# Nanobody binding at a strand of a bacterial DUF5615 protein

Binding along an exposed strand poses two chemical problems: backbone groups must line up to form hydrogen bonds, and side chains must fit a surface that mixes charged, polar and oily groups. Here the strand belonged to a bacterial DUF5615 domain-containing protein, and the binder was a nanobody. All structures and binding effects described here were computed, and none was measured.

Target sequence: MTERYLANENFPGEMVRQLRNQGNDVLYAAESLVGSSDQAILDTALSQDRVVLTFDRDFGELVFRHRTPPASGIVLFRPGALSPNALLSFLQDFFASNPTVRNFFTVASPGQFRQVSLSDRRDAPL

Starting nanobody: QVQLAETGGGLVQPGGARTLSCAASESNSDIPTMGWYRQAPGKPRELVAEINKDGEIEYGDSLKGRFTISRDNAANTVNLQMNNLAPEDTALYYCNATTKSQNYKDYYWGQGTQVTVSS

Computed backbone of the complex, before any changes:
Amino acid sequence: MTERYLANENFPGEMVRQLRNQGNDVLYAAESLVGSSDQAILDTALSQDRVVLTFDRDFGELVFRHRTPPASGIVLFRPGALSPNALLSFLQDFFASNPTVRNFFTVASPGQFRQVSLSDRRDAPL
Amino acid sequence: QVQLAETGGGLVQPGGARTLSCAASESNSDIPTMGWYRQAPGKPRELVAEINKDGEIEYGDSLKGRFTISRDNAANTVNLQMNNLAPEDTALYYCNATTKSQNYKDYYWGQGTQVTVSS
């Protein structure tokens, strides 16, 4: 399955390359949106119908502050303390599990992930 | 939190059978859905079978009725009986558990158990 992503600035470039090789449309903030605020990243993702890939926990606050979904989906990666090779493996495993991420706020950790529908938001961020 | 332990993988001859077992550690968790997925090298992970607490089952499209899933709710254990195995069934088989709360769903994965079908 292919998807449209916006990878935030600190997302690993090697993973962007792999996602693109798999046929995904990835806009990479480190290439074209350097220095953009978190809100600008969300605005761009919404206007271009993209799922945000990020490690920044502040995106949870920004997403659930708004009454309407501020993007077409968000994946927040929480890998913990991992080496660079283990980090890449964690990301590869997440995408290999082929989750439906559109219209969800997804929090991913090694071996698990949690999803909240962006359309059915009723409580504080996860 | 749920931890999953898969057993039963290994080498099997074509036409053979094998049972995979997965136990969810812990405990006080109500686990609505458990199941099996598989991933062959270079391919995306695909559903093999899943079963809920009421015994309702969904099988993946590619199995042709050769696999049977069952569940022991008291033990939080799910089993996958695989019959008439062929080389195309060679894959890393992952146990999965899905839990629900009021506002979110959690998905848990085991580390996988390898099944290799070779002559």

Numbering is sequential along each chain and follows no antibody scheme. At the start, binder Lys105 and Tyr107 in CDR3 and Trp109 in the framework formed backbone hydrogen bonds with target Gln115, Phe113 and Gly111, respectively. Binder Arg45, also in the framework, met a target helix, forming a salt bridge with Asp93 and a backbone hydrogen bond with Ala96. Each variant was made from, and compared with, the best design so far, called the baseline.

## CDR3 around target Arg114

By the model's reckoning, the N103V+Y104D+Y107S variant was a far weaker binder than the baseline. Binder Asn103 had only grazed the target, but Tyr104 had rested against target Arg114, and Tyr107 against target Phe113 and Gln115. The variant could not be placed reliably, perhaps because losing both rings removed too much contact surface.

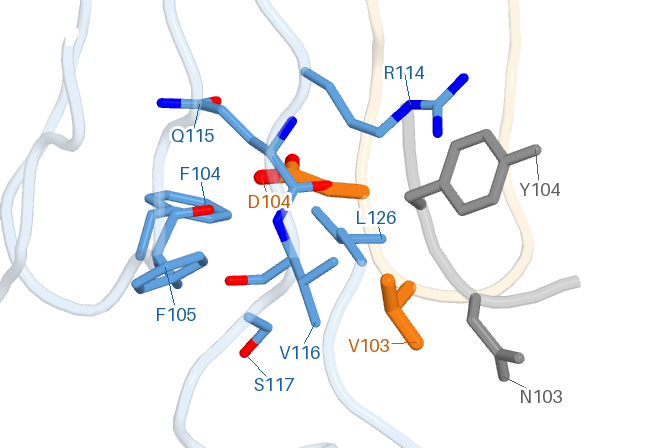
Y104D and N103V laid onto the baseline pose near target Arg114, Gln115 and Val116, with old side chains gray, new ones orange and target residues blue. Here and below, any dashes link polar atoms that lie close in one sampled model; some don't hold up in repeat predictions, and the text doesn't count them.

Taken alone, the Y104Q+K105N+D106V variant was predicted to bind much less tightly than the baseline. The binder shifted pose, with its Gln104 lying against target Val116, Arg121 and Arg122 and hydrogen bonding to the Asp120 backbone. Binder Val106 touched target Arg114 and Val116. These contacts apparently did not make up for losing the salt bridge from binder Asp106 to Arg114 and the backbone bond to target Gln115.

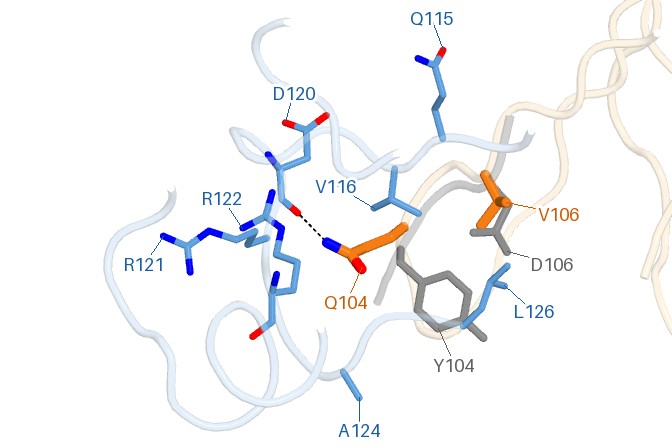
Y104Q and D106V near target Val116, Asp120, Arg121 and Arg122, with the old binder laid onto the new pose.

The likely effect of Y104F+K105H+Y108H, as computed, was much weaker binding. The edits took the hydroxyl from the ring beside target Arg114, replaced the lysine paired with target Gln115 and shrank the ring lying on target Gln112. No dependable arrangement emerged to show which change mattered.

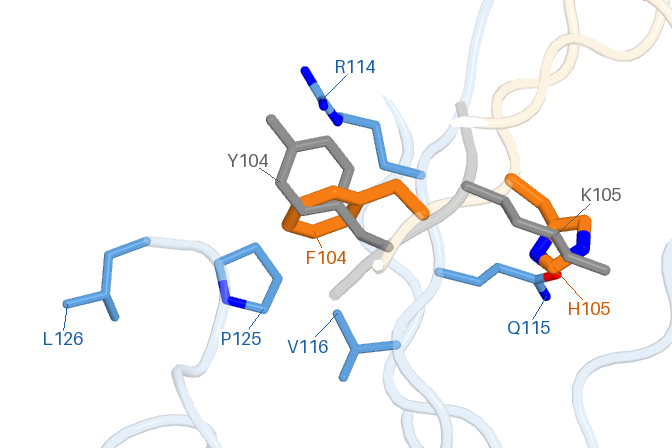
Y104F and K105H beside target Arg114, Gln115 and Val116.

N103H+Y104Q+D106E made predicted binding far weaker. Binder Tyr104 and Asp106 had both leaned on target Arg114. Glutamate kept the negative charge, but its extra length, or the loss of the neighboring ring, may have spoiled the fit. The variant's position was too uncertain to tell.

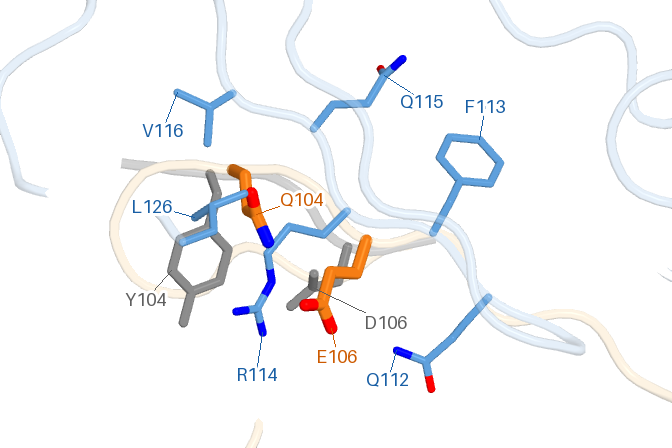
Y104Q and D106E laid onto the baseline pose along target Gln112 to Val116.

## The strand at target Phe113 and its neighbors

N103Q+Y104D+Y107F was evaluated for its effect on binding, and the prediction was strongly unfavorable. Phenylalanine retained a ring that could cover target Phe113 and Gln115, so suspicion fell more on the other edits, especially the exchange of binder Tyr104 for a small acid. With no trustworthy pose, this remained an inference.

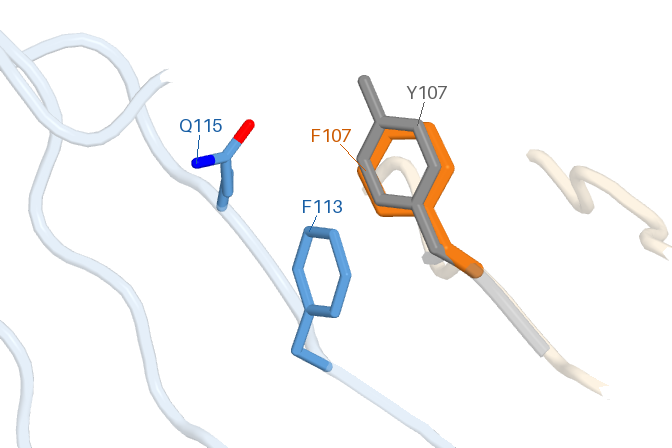
Y107F laid onto the baseline pose beside target Phe113 and Gln115.

With N103H+D106N+Y107W, the binder was expected to hold the target far less avidly. The edits removed the charge facing target Arg114 and enlarged the ring over target Phe113 and Gln115. Tryptophan may have been too bulky there, although the model gave no settled complex in which to check.

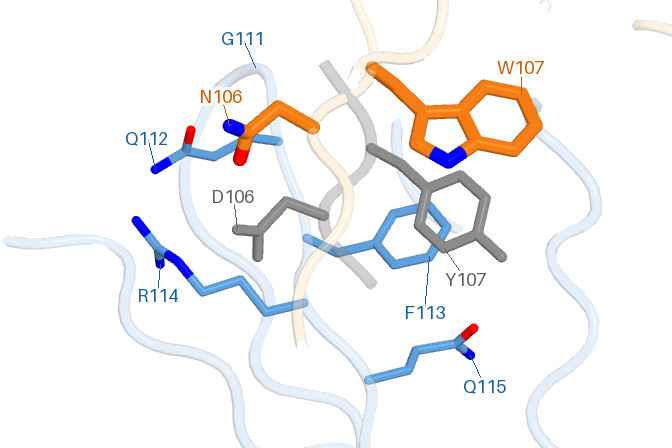
Y107W and D106N beside target Phe113, Arg114 and Gln115.

By the model's reckoning, the Y104W+D106N+Y107F variant was a stronger binder, and it became the baseline. Where binder Tyr104 had lain against only Arg114, Trp104 also reached target Phe105, Val107, Gln115 and Val116. Binder Asn106 stayed against Arg114 without the salt bridge, and Phe107 kept the tyrosine's contacts. The broad indole covering a largely hydrophobic patch was the most plausible source of the gain, though the edits were not tested separately.

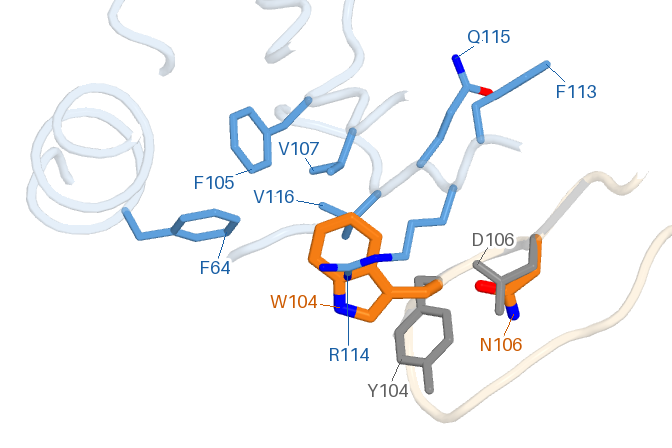
Y104W and D106N among target Phe105, Val107, Arg114 and Val116.

On its own, the N103V+F107Y+Y108L variant was predicted to bind far less tightly than the new baseline. It found no reliable placement despite retaining binder Trp104. Tyrosine at binder position 107 had paired with target Phe113 in the starting design, so the likelier causes were valine at 103 or the loss of the ring against target Gln112.

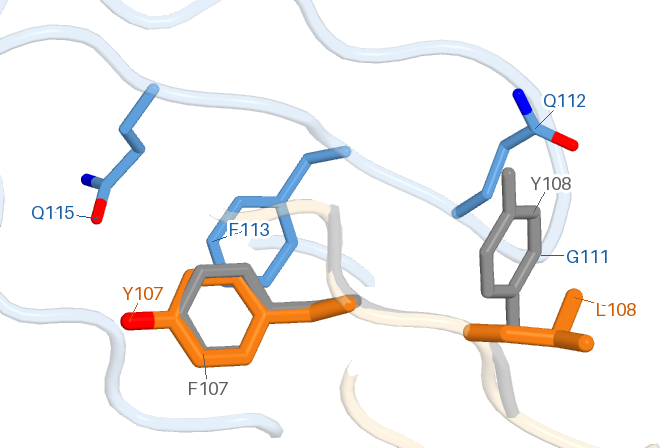
F107Y and Y108L laid onto the baseline pose near target Gln112, Phe113 and Gln115.

The expected effect of W104I+F107Y+Y108F was that binding got much weaker. Binder positions 107 and 108 stayed aromatic, whereas isoleucine offered much less surface than the indole that had spanned target Phe105, Val107 and Val116. Hydrophobicity alone may therefore have been insufficient at 104, though the new contacts could not be established.

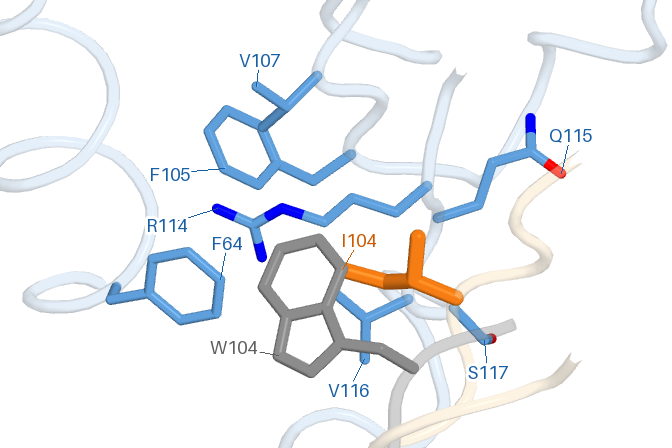
W104I laid onto the baseline pose among target Phe105, Val107, Arg114 and Val116.

## The backbone pair at target Gln115

D54G+E58K+K105T made modelled binding stronger, and all three edits were carried forward. Binder Thr105 kept the backbone bond to target Gln115, while CDR2 positions 54 and 58 had no lasting contact with the target before or after. The contacts did not explain the gain. Threonine's preference for strands, or the binder's more positive net charge, might have contributed.

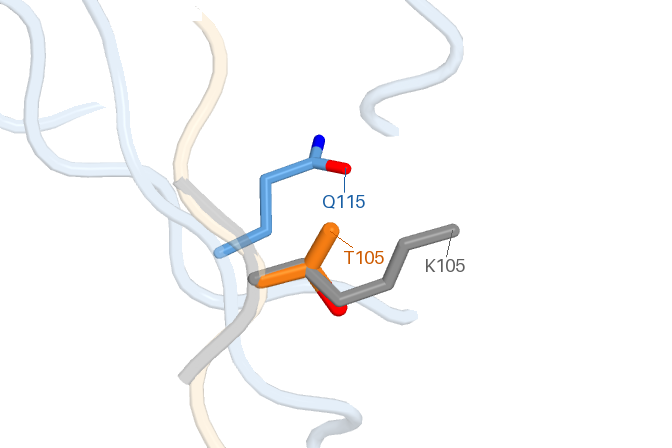
K105T beside target Gln115.

N103R+T105R+N106D was assessed against this baseline, and the computed call on binding was unfavorable. Binder Arg103 lay against target Asp120 and hydrogen bonded to its backbone, where asparagine had only brushed past. Binder Arg105 kept the bond to target Gln115, and Asp106 restored the salt bridge to target Arg114. The added polar contacts brought no net benefit, possibly because ordering long side chains and stripping water from charges cost more than they returned.

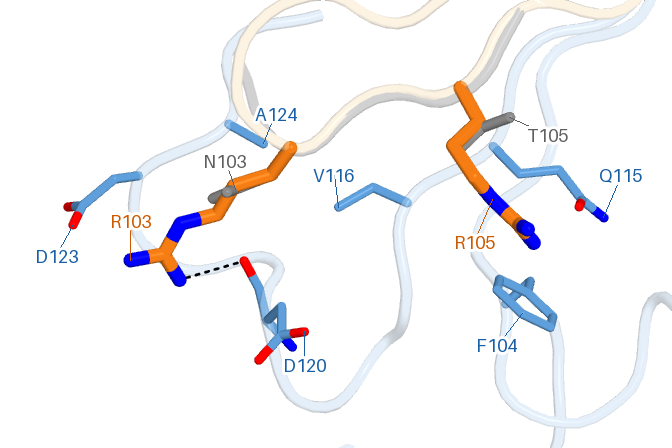
N103R and T105R near target Gln115, Asp120 and Asp123.

With W104Y+T105D+N106D, the binder was predicted to grip the target much less avidly. Binder Tyr104 retained only target Arg114, giving up the tryptophan's contacts with target Phe105, Val107, Gln115, Val116 and Ala124. Binder Asp105 preserved the backbone bond, and Asp106 regained the salt bridge. This supported the inference that the indole mattered more than the charge pair, although aspartate, a poor strand former, may also have hurt at 105.

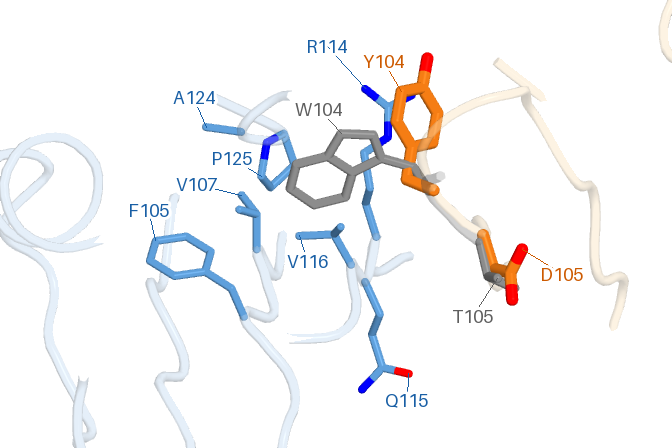
W104Y and T105D near target Phe105, Val107, Arg114 and Gln115.

## Target Val116 and the C-terminal loop

In the model's estimate, the N28V+T33I+N103P variant was a stronger binder, and it became the baseline. Binder Pro103 settled against target Val116 and Ala124, which asparagine had only skimmed, while binder Asn106 drew away from target Arg114. CDR1 positions 28 and 33 made no persistent target contact in either design. Proline may have added nonpolar contact and stiffened CDR3, but its share of the gain was not isolated.

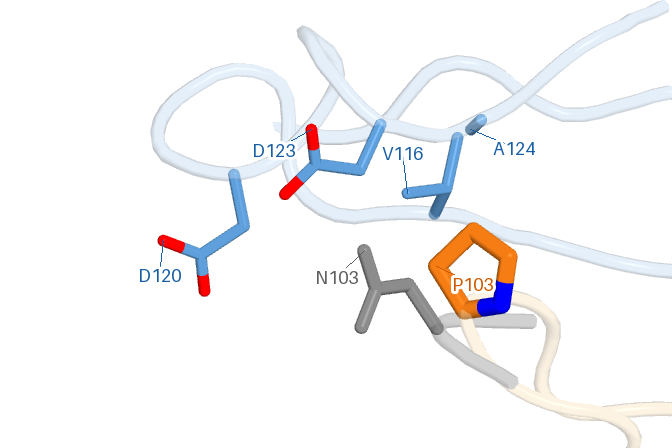
N103P beside target Val116, Asp123 and Ala124.

Taken by itself, the P103T+T105E+N106K variant was expected to bind far less tightly than the baseline. It removed the proline from target Val116 and Ala124, put an acid at the position paired with target Gln115 and introduced a positive charge near target Arg114. A looser loop or charge repulsion could have been responsible, but no convincing pose was available to distinguish them.

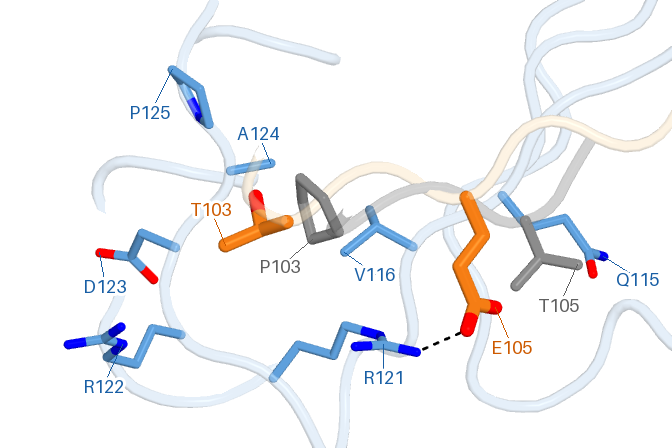
P103T and T105E near target Gln115, Val116 and Ala124.

The predicted effect of P103I+T105D+F107A was much weaker binding. Alanine could not supply the surface that binder Phe107 had laid over target Phe113 and Gln115, and losing proline and threonine may have left CDR3 less ready to pair with the strand. The bound geometry remained unresolved.

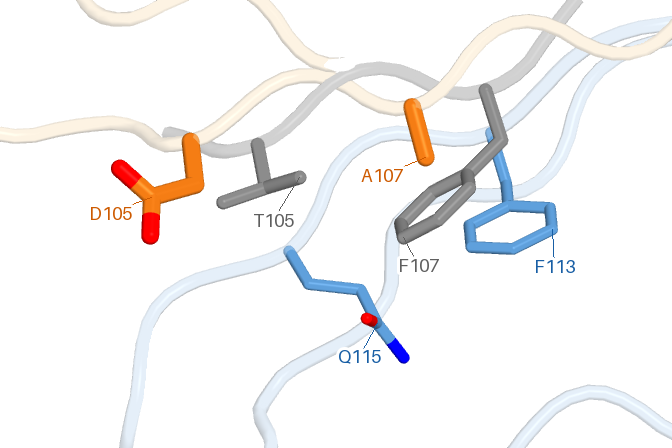
F107A and T105D beside target Phe113 and Gln115.

## The whole interface

The best design combined N28V+T33I+D54G+E58K+N103P+Y104W+K105T+D106N+Y107F. It was predicted to bind far better than the starting nanobody, and its interface was modelled with confidence.

Final nanobody: QVQLAETGGGLVQPGGARTLSCAASESVSDIPIMGWYRQAPGKPRELVAEINKGGEIKYGDSLKGRFTISRDNAANTVNLQMNNLAPEDTALYYCNATTKSQPWTNFYWGQGTQVTVSS

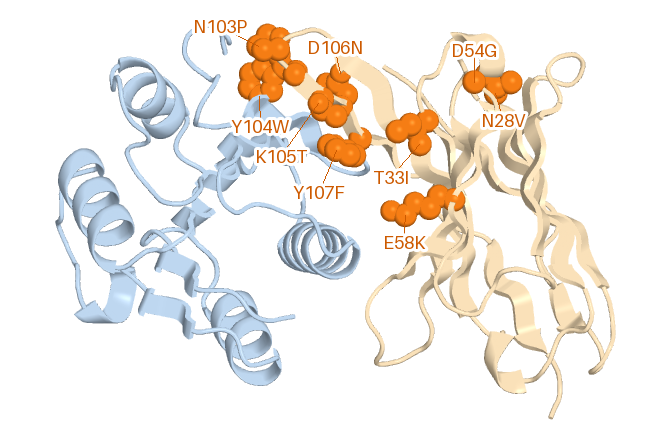
The final complex, with the target pale blue, the binder pale orange and side chains that differ from the start as orange spheres.

The predictions favored a binder that kept backbone hydrogen bonds from its positions 105, 107 and 109 to target Gln115, Phe113 and Gly111. On that footing, they favored tryptophan at binder position 104, which in the final complex touched target Phe105, Val107, Arg114 to Val116, Ala124 and Leu126, and hydrogen bonded to the Pro125 backbone. Around it, the preferred binder residues were proline at 103, threonine at 105, neutral asparagine at 106, phenylalanine at 107 and tyrosine at 108. The framework also took part, with binder Arg45 and Trp109 against the target helix and Gln1 hydrogen bonded to target Gln112, though none of these was varied.

The predictions went against variants that replaced the rings at binder positions 104, 107 or 108 with smaller side chains, or that exchanged Thr105 for a charged residue. A salt bridge to target Arg114 appeared dispensable. Because edits always came in groups, these preferences were inferred from combinations, and together they pointed to intact backbone pairing and broad nonpolar contact ahead of added charge pairs.